The starting design was a nanobody of 114 residues, modelled against a MoaD/ThiS family protein from the Burkholderia cepacia complex.

Target sequence: MLIKMPTVIFPRQLRQFTAGNAKHETKTTAFRTILDEIFALYPGLVGPVALPNGEIQPFIGIFVSGRRVSSEDMSTLSIASDAEVAIISAVAGG

Starting nanobody: QVQLQESGGGLVQAGGSLRLSCAASGSVSSLAVMGWYRQAPGKQREFVAISYGGNTIYAGSVKGRFTISRDNAKNTVYLQMNSLEPEDTAVYYCNVVQSYRSYWGQGTQVTVSA

Co-folded model of the target and the binder:
């Protein structure tokens, strides 16, 4: 099947938690499930990306095709199958 | 809040089979990611398999031998482990990820003797 699914792009400072992978092609277009998918695949990402209460860390930005996703949209957003989901960290890693 | 209880671990000879179960209590969506990890003594916890939304992903070392399945009505995920090898010996942990929160069981021991 050649249907493209969304791609998650990991910042360099998080790649220690993704086995060095810079990107991951998701199995879903539902945004709330995309993050759960990567947390299940790479459980070390949970602390660096999310708070214990399930909110995203304040120094982490999540962008879908260049547009920042607000906290209010995270549970309901559905994204295009060719979208890129960029995780951006304001914490200096190099 | 989600609480997880694994069962089905035990001692088995190489070539044998075991079926692990993990029952989740609390509110678990059919969209939650449910899966299995394992940790052998002195080693890092290792991904085994996940299931969500009709999708499955397996670690290469278990592909073809292990099958994850799920009963959403019972909030239960299963791991059928066939053709077991001594290298599969580990504590197997159930994992559920939902709404950016990760939940872990206490683990069940699987021991495969030569």
């Amino acid at each position: 099947m050649l249907i493209k699914m969304p791609t998650v792009i990991f910042p360099r400072q998080l790649r220690q938690f993704t086995a060095g992978n810079a990107k991951h092609e998701t199995k879903t277009t539902a945004f709330r499930t995309i993050l759960d998918e990567i947390f299940a695949l790479y459980p070390g990402l949970v602390g660096p990306v999310a708070l214990p209460n399930g909110e995203i860390q304040p120094f982490i930005g999540i962008f879908v095709s260049g547009r920042r996703v607000s906290s209010e949209d995270m549970s309901t957003l559905s994204i295009a199958s060719d979208a890129e989901v960029a995780i951006i960290s304001a914490v200096a890693g190099g | 809040q989600v609480q997880l209880q694994e069962s089905g671990g035990g001692l088995v000879q190489a070539g044998g089979s075991l079926r692990l179960s993990c029952a989740a209590s609390g509110s678990v969506s059919s969209l939650a990611v449910m899966g299995w990890y394992r940790q052998a003594p002195g080693k890092q916890r290792e991904f085994v398999a996940i299931s969500y939304g009709g999708n499955t992903i397996y670690a290469g070392s278990v592909k073809g031998r292990f099958t994850i399945s799920r009963d959403n009505a019972k909030n239960t995920v299963y791991l059928q482990m066939n053709s077991l090898e001594p290298e599969d010996t580990a504590v197997y942990y159930c994992n559920v990820v939902q709404s950016y929160r990760s939940y872990w069981g206490q683990g069940t021991q699987v021991t495969v003797s030569a």

Residues are numbered sequentially along each chain, not by an antibody scheme. Every structure and binding effect described here was computed rather than measured.

The nanobody lay along the target's helical stretch from Arg32 to Leu41. Val33 in CDR1, Ile50 and Ile57 in CDR2, and framework Phe47 gathered around target Ala40 and Leu41, whose backbone formed hydrogen bonds with framework Tyr37. CDR2 also reached target Lys27 and Glu37. In CDR3, Val97 and Tyr100 rested against target Phe39, while the backbone of Ser99 and Tyr100 hydrogen-bonded to target Asp36. This design was the first running best.

## Step 1: p.Tyr52Arg + p.Ser102Asn

Tyr52, in CDR2, lay against target Lys27 and Thr33 and hydrogen-bonded to target Glu37. Ser102, in CDR3, only grazed target Val46. Predicted affinity fell sharply, and the pair was discarded. The variant could not be placed reliably. Arginine might have suited the glutamate but been repelled by the lysine, although either mutation could have been responsible.

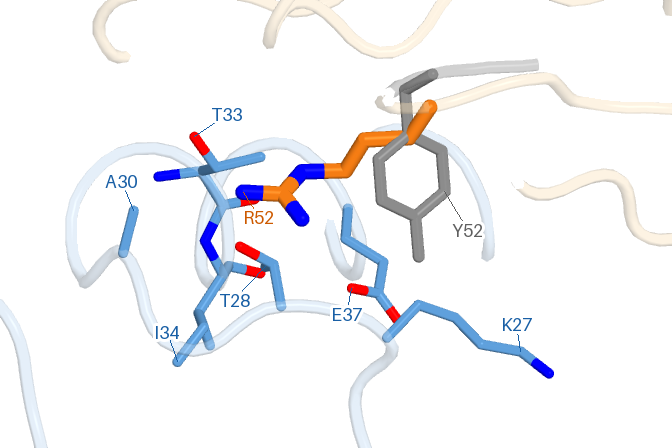
p.Tyr52Arg overlaid on the earlier pose near target Lys27, Thr33 and Glu37, with the old side chain gray, the new one orange and target residues blue. In every panel, a dashed line is a polar contact in that particular model; the text counts only contacts that most of the models share.

## Step 2: p.Val33Tyr + p.Ile50Met

Val33 touched target Asp36 and Ala40, and Ile50 touched target Ala40 and Leu41. Computed binding went down steeply, so neither mutation was kept. No dependable arrangement emerged. Both replacements were longer than the branched originals and may have crowded the helix.

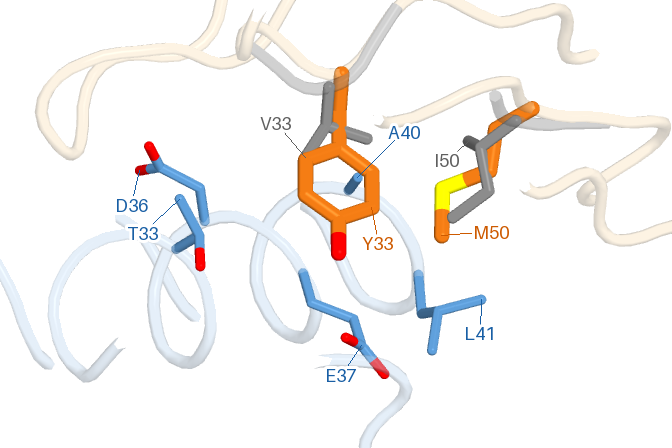
p.Val33Tyr + p.Ile50Met beside target Asp36, Ala40 and Leu41.

## Step 3: p.Ile50Tyr

Here Ile50, the neighbour of target Ala40 and Leu41, changed alone. The mutation was predicted to be very harmful and was dropped. The pose became uncertain, suggesting that this hydrophobic spot had little room for a rigid ring with a polar tip.

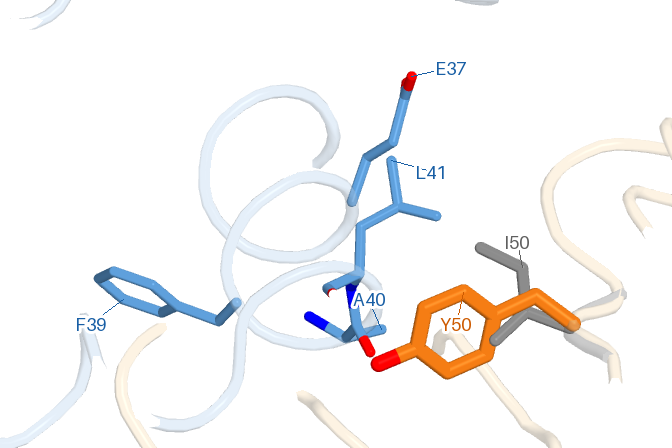
p.Ile50Tyr overlaid on the earlier pose near target Phe39, Ala40 and Leu41.

## Step 4: p.Leu31Ile + p.Val33Pro

In CDR1, Leu31 brushed target Arg32 and Thr33, while Val33 sat against target Asp36 and Ala40. Predicted affinity decreased, and the starting design remained the running best. The complex was not modelled convincingly. Proline, which restricts the backbone and lacks an amide hydrogen, was the likelier cause, but it was not tested alone.

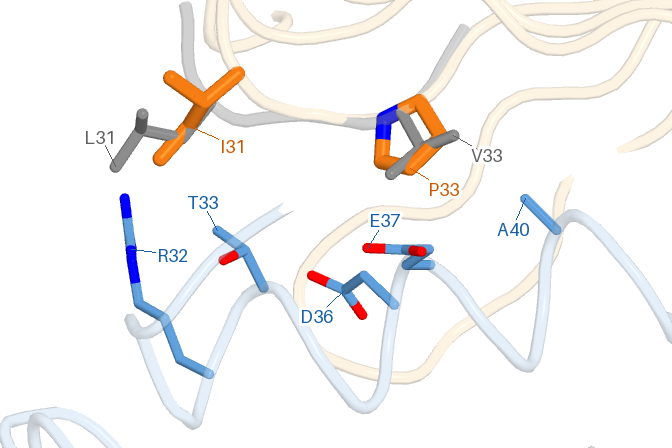
p.Leu31Ile + p.Val33Pro near target Arg32, Thr33, Asp36 and Ala40.

## Step 5: p.Ser102Phe

Ser102 had only its faint contact with target Val46. With phenylalanine there, computed binding dropped a long way, and the variant was set aside. No reliable pose showed why. The ring may have clashed or reshaped CDR3, since a lightly contacting residue need not have free space around it.

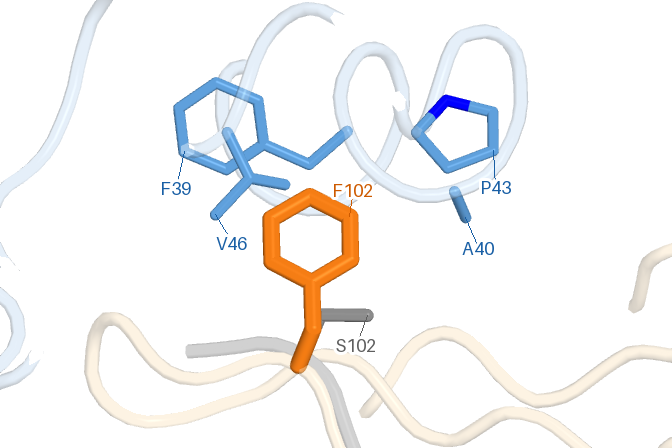
p.Ser102Phe overlaid on the earlier pose near target Phe39, Pro43 and Val46.

## Step 6: p.Ile50Tyr + p.Arg101Lys

Ile50 met target Ala40 and Leu41. Arg101, in CDR3, hydrogen-bonded to the backbone of target Pro52 and lay along target Asn53 and Gly54. A large fall in predicted affinity ruled the pair out. Its placement was uncertain, and because p.Ile50Tyr had done similar damage alone, little could be learned about lysine.

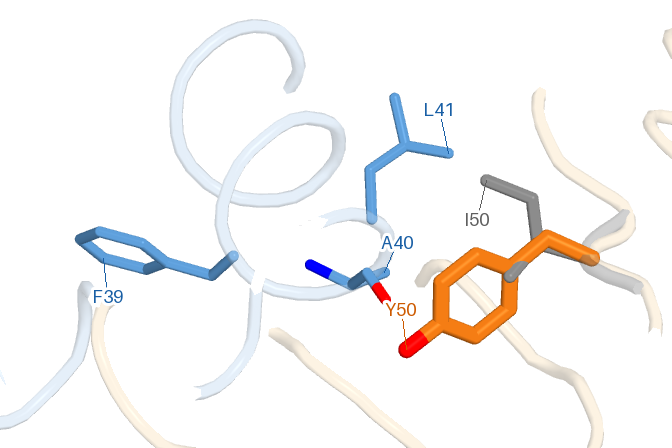
p.Ile50Tyr overlaid on the earlier pose beside target Phe39, Ala40 and Leu41.

## Step 7: p.Tyr52Ser

Tyr52 spanned target Lys27, Thr33 and Glu37, with a hydrogen bond to the glutamate. Predicted affinity rose, and this variant became the running best.

Ser52 kept the bond to target Glu37, and binder Val33 now touched that residue too. Binder Ile57 lost contact with target Lys27, while binder Arg101 left target Pro52 and Gly54 and bonded to the backbone of target Asn53. The smaller side chain probably let the helix settle more comfortably while still supplying a hydroxyl.

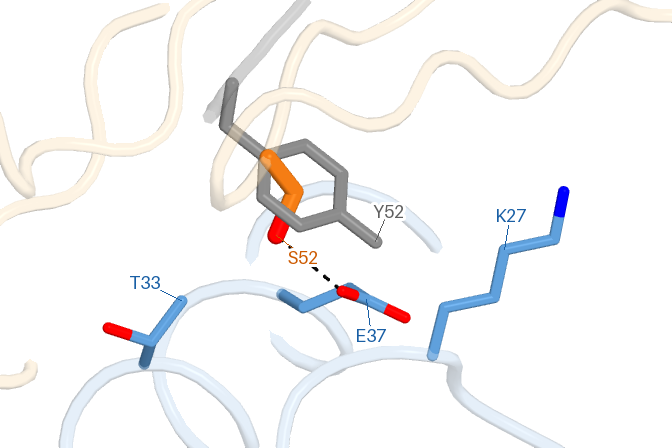
p.Tyr52Ser near target Lys27, Thr33 and Glu37.

## Step 8: p.Arg101Ala

Arg101 now lay against target Asn53 and hydrogen-bonded to its backbone. Shortening it was predicted to be harmful, so arginine stayed. Ala101 merely skimmed target Pro52 and Gly54, apparently lacking the reach and the donor groups to hold this loop.

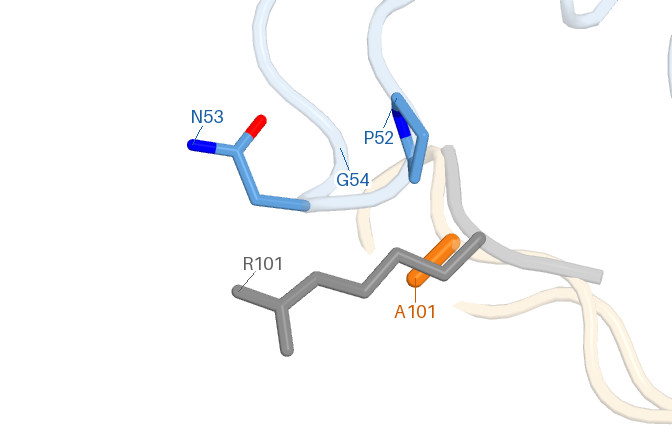
p.Arg101Ala beside target Pro52, Asn53 and Gly54.

## Step 9: p.Ser99His + p.Tyr100Phe

Both CDR3 residues bonded to target Asp36 through their backbone. Tyr100 also nestled among target Arg32, Leu35, Phe39, Gly54 and Met74, hydrogen-bonding to the methionine's backbone. Computed binding went up, and both mutations were carried forward.

His99 leaned on target Arg32 and hydrogen-bonded to it. Phe100 gave up the bond to target Met74 but kept the same neighbours and added target Ile56. The backbone bonds survived. Either the new polar contact or a ring better matched to this largely hydrophobic pocket could have explained the gain.

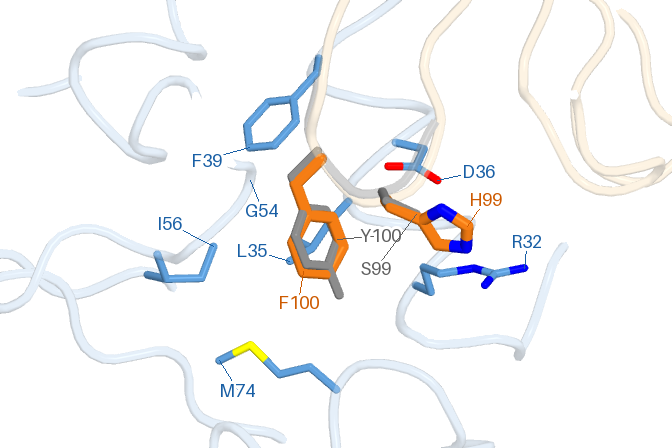
p.Ser99His + p.Tyr100Phe among target Arg32, Leu35, Asp36, Phe39, Ile56 and Met74.

## Step 10: p.Ser52Tyr + p.Gln98Tyr

Ser52 hydrogen-bonded to target Glu37, and Gln98, in CDR3, scarcely reached target Asp36. Predicted affinity fell, leaving the running best unchanged. Tyr98 met target Arg32, and Tyr52 recovered its old contacts. Binder Ile57 regained target Lys27, but binder Val33 lost target Glu37. This largely reversed step 7, which may account for the decline; the effect of Tyr98 remained unknown.

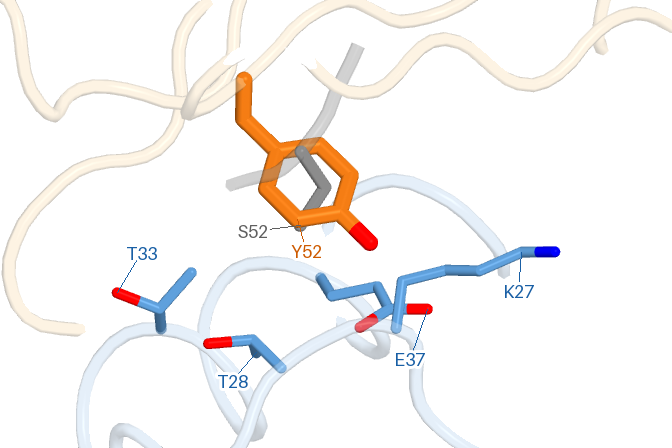
p.Ser52Tyr near target Lys27, Thr33 and Glu37.

## Step 11: p.Ser29Thr + p.Phe100Glu

Ser29, in CDR1, had no consistent target contact, whereas Phe100 occupied the pocket lined by target Leu35, Phe39, Ile56 and Met74. Computed binding went far down, and the pair was rejected. No credible pose was found. The likely cause was the cost of burying a carboxylate among hydrophobic side chains, close to target Asp36.

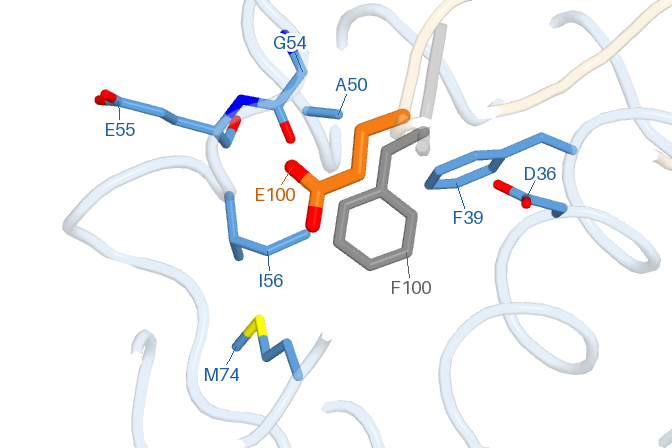
p.Phe100Glu overlaid on the earlier pose near target Asp36, Phe39, Ile56 and Met74.

## Step 12: p.His99Trp + p.Phe100Trp

His99 hydrogen-bonded to target Arg32, and Phe100 sat in the adjoining pocket. Predicted affinity decreased, and neither tryptophan was retained. Trp99 touched target Arg32 and Ser75 but lost the bond to the arginine. Trp100 extended to target Phe31 and bonded to the backbone of target Arg32. The lost bond or crowding may have outweighed this broader contact.

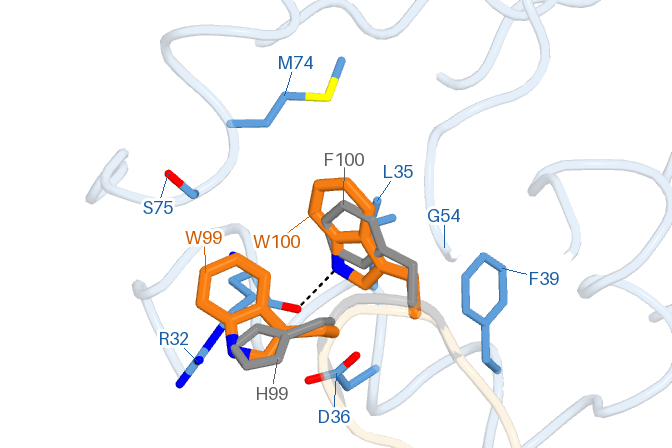
p.His99Trp + p.Phe100Trp among target Arg32, Leu35, Phe39, Met74 and Ser75.

## Step 13: p.Ser52Gly

Ser52 had target Glu37 as its hydrogen-bond partner. Removing the side chain was predicted to be severely harmful, and serine was kept. The pose was no longer dependable. Glycine offered no hydroxyl and may have loosened CDR2, so small size alone did not seem to explain serine's advantage over tyrosine.

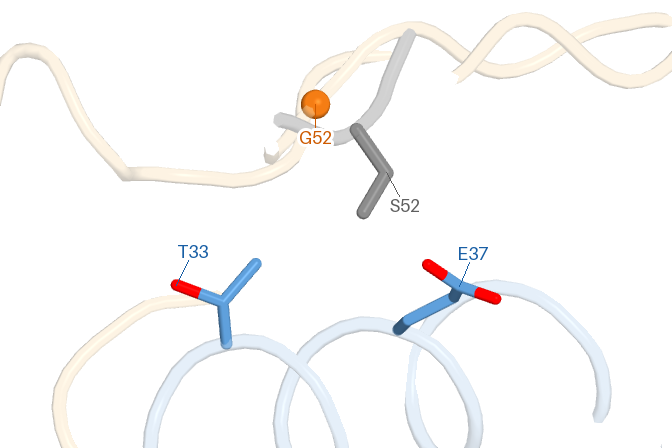
p.Ser52Gly overlaid on the earlier pose near target Thr33 and Glu37.

## Step 14: p.Gly53Glu

Gly53, in CDR2, made only glancing contact with target Thr33. The mutation was predicted to be harmless but of no clear benefit, and it was not adopted. Glu53 hydrogen-bonded to target Thr28, while binder Asn55 gained a bond to the backbone of target Glu25 and a contact with target Glu37. Such peripheral interactions may only have repaid the cost of displacing water.

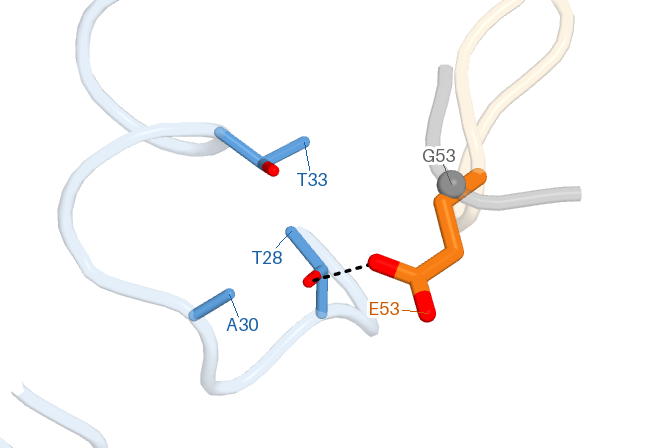
p.Gly53Glu near target Thr28, Ala30 and Thr33.

## Step 15: p.Ile57Leu + p.Phe100Trp

Ile57 rested on target Leu41, and Phe100 filled the pocket beside target Phe39. Computed binding went down, so the running best stood. Leu57 kept the same contact, and Trp100 again reached target Phe31 and the backbone of target Arg32. A second decline involving Trp100 hinted that it was too bulky, although it was never tested alone.

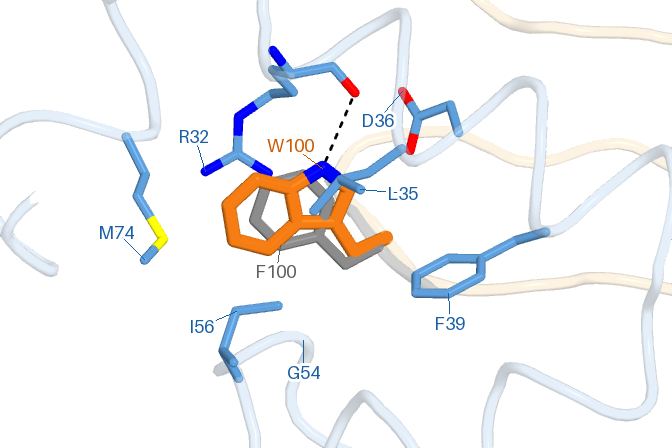
p.Phe100Trp among target Arg32, Leu35, Phe39, Ile56 and Met74.

## Step 16: p.Ser29Asp + p.Leu31Ile

Ser29 made no lasting contact, and Leu31 just brushed target Thr33. Predicted affinity increased, and the variant became the running best. Asp29 formed a salt bridge with target Arg32, and Ile31 settled against the same arginine, although binder Phe100 lost target Ile56. Pairing the charge and covering the arginine's hydrocarbon stem may both have helped. The result also pointed further toward proline as the problem in step 4.

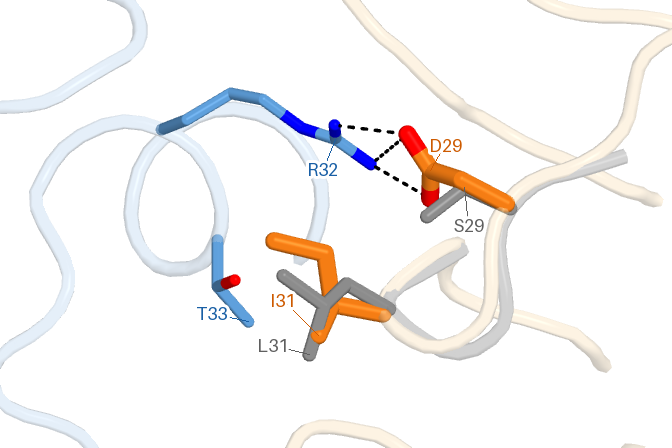
p.Ser29Asp + p.Leu31Ile beside target Arg32 and Thr33.

## The final design

The best design overall carried p.Ser29Asp + p.Leu31Ile + p.Tyr52Ser + p.Ser99His + p.Tyr100Phe. Its predicted affinity was far above that of the start, and its interface was modelled with confidence.

Final nanobody: QVQLQESGGGLVQAGGSLRLSCAASGSVDSIAVMGWYRQAPGKQREFVAISSGGNTIYAGSVKGRFTISRDNAKNTVYLQMNSLEPEDTAVYYCNVVQHFRSYWGQGTQVTVSA

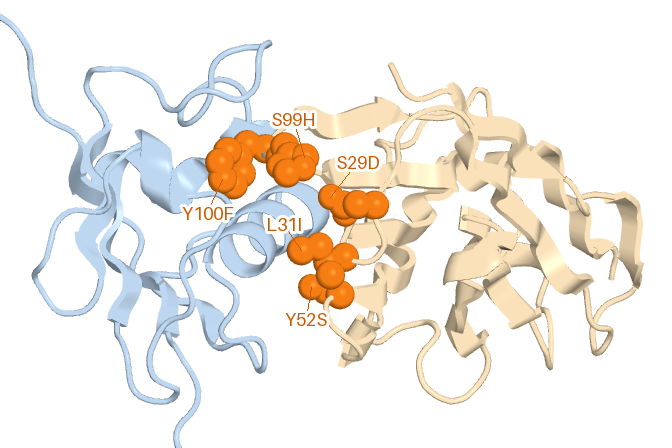
The whole final complex, with the target pale blue, the binder pale orange and the side chains that differ from the start as orange spheres.

## What the target wanted

The predictions favored a compact hydrophobic surface over target Ala40 and Leu41, supplied by binder Val33, Phe47, Ile50, Ile57 and Val97. Framework Tyr37 and Trp104 bordered it at target Pro43, and the CDR3 backbone held target Asp36. Phenylalanine at binder position 100 suited the pocket formed by target Leu35, Phe39 and Met74.

Around this core, the predictions favored well-matched polar partners: a small hydroxyl side chain at position 52 for target Glu37, and a long hydrogen-bond donor at 101 for the backbone of target Asn53. Target Arg32 was best served by an acid at 29, a branched hydrophobic residue at 31 and histidine at 99, though these arrived in paired mutations.

The clearest things to avoid were tyrosine at 50, glycine at 52, alanine at 101 and phenylalanine at 102. Paired mutations also argued, less directly, against tyrosine or proline at 33, arginine at 52, and glutamate or tryptophan at 100. Extra contacts alone did not reliably raise predicted affinity.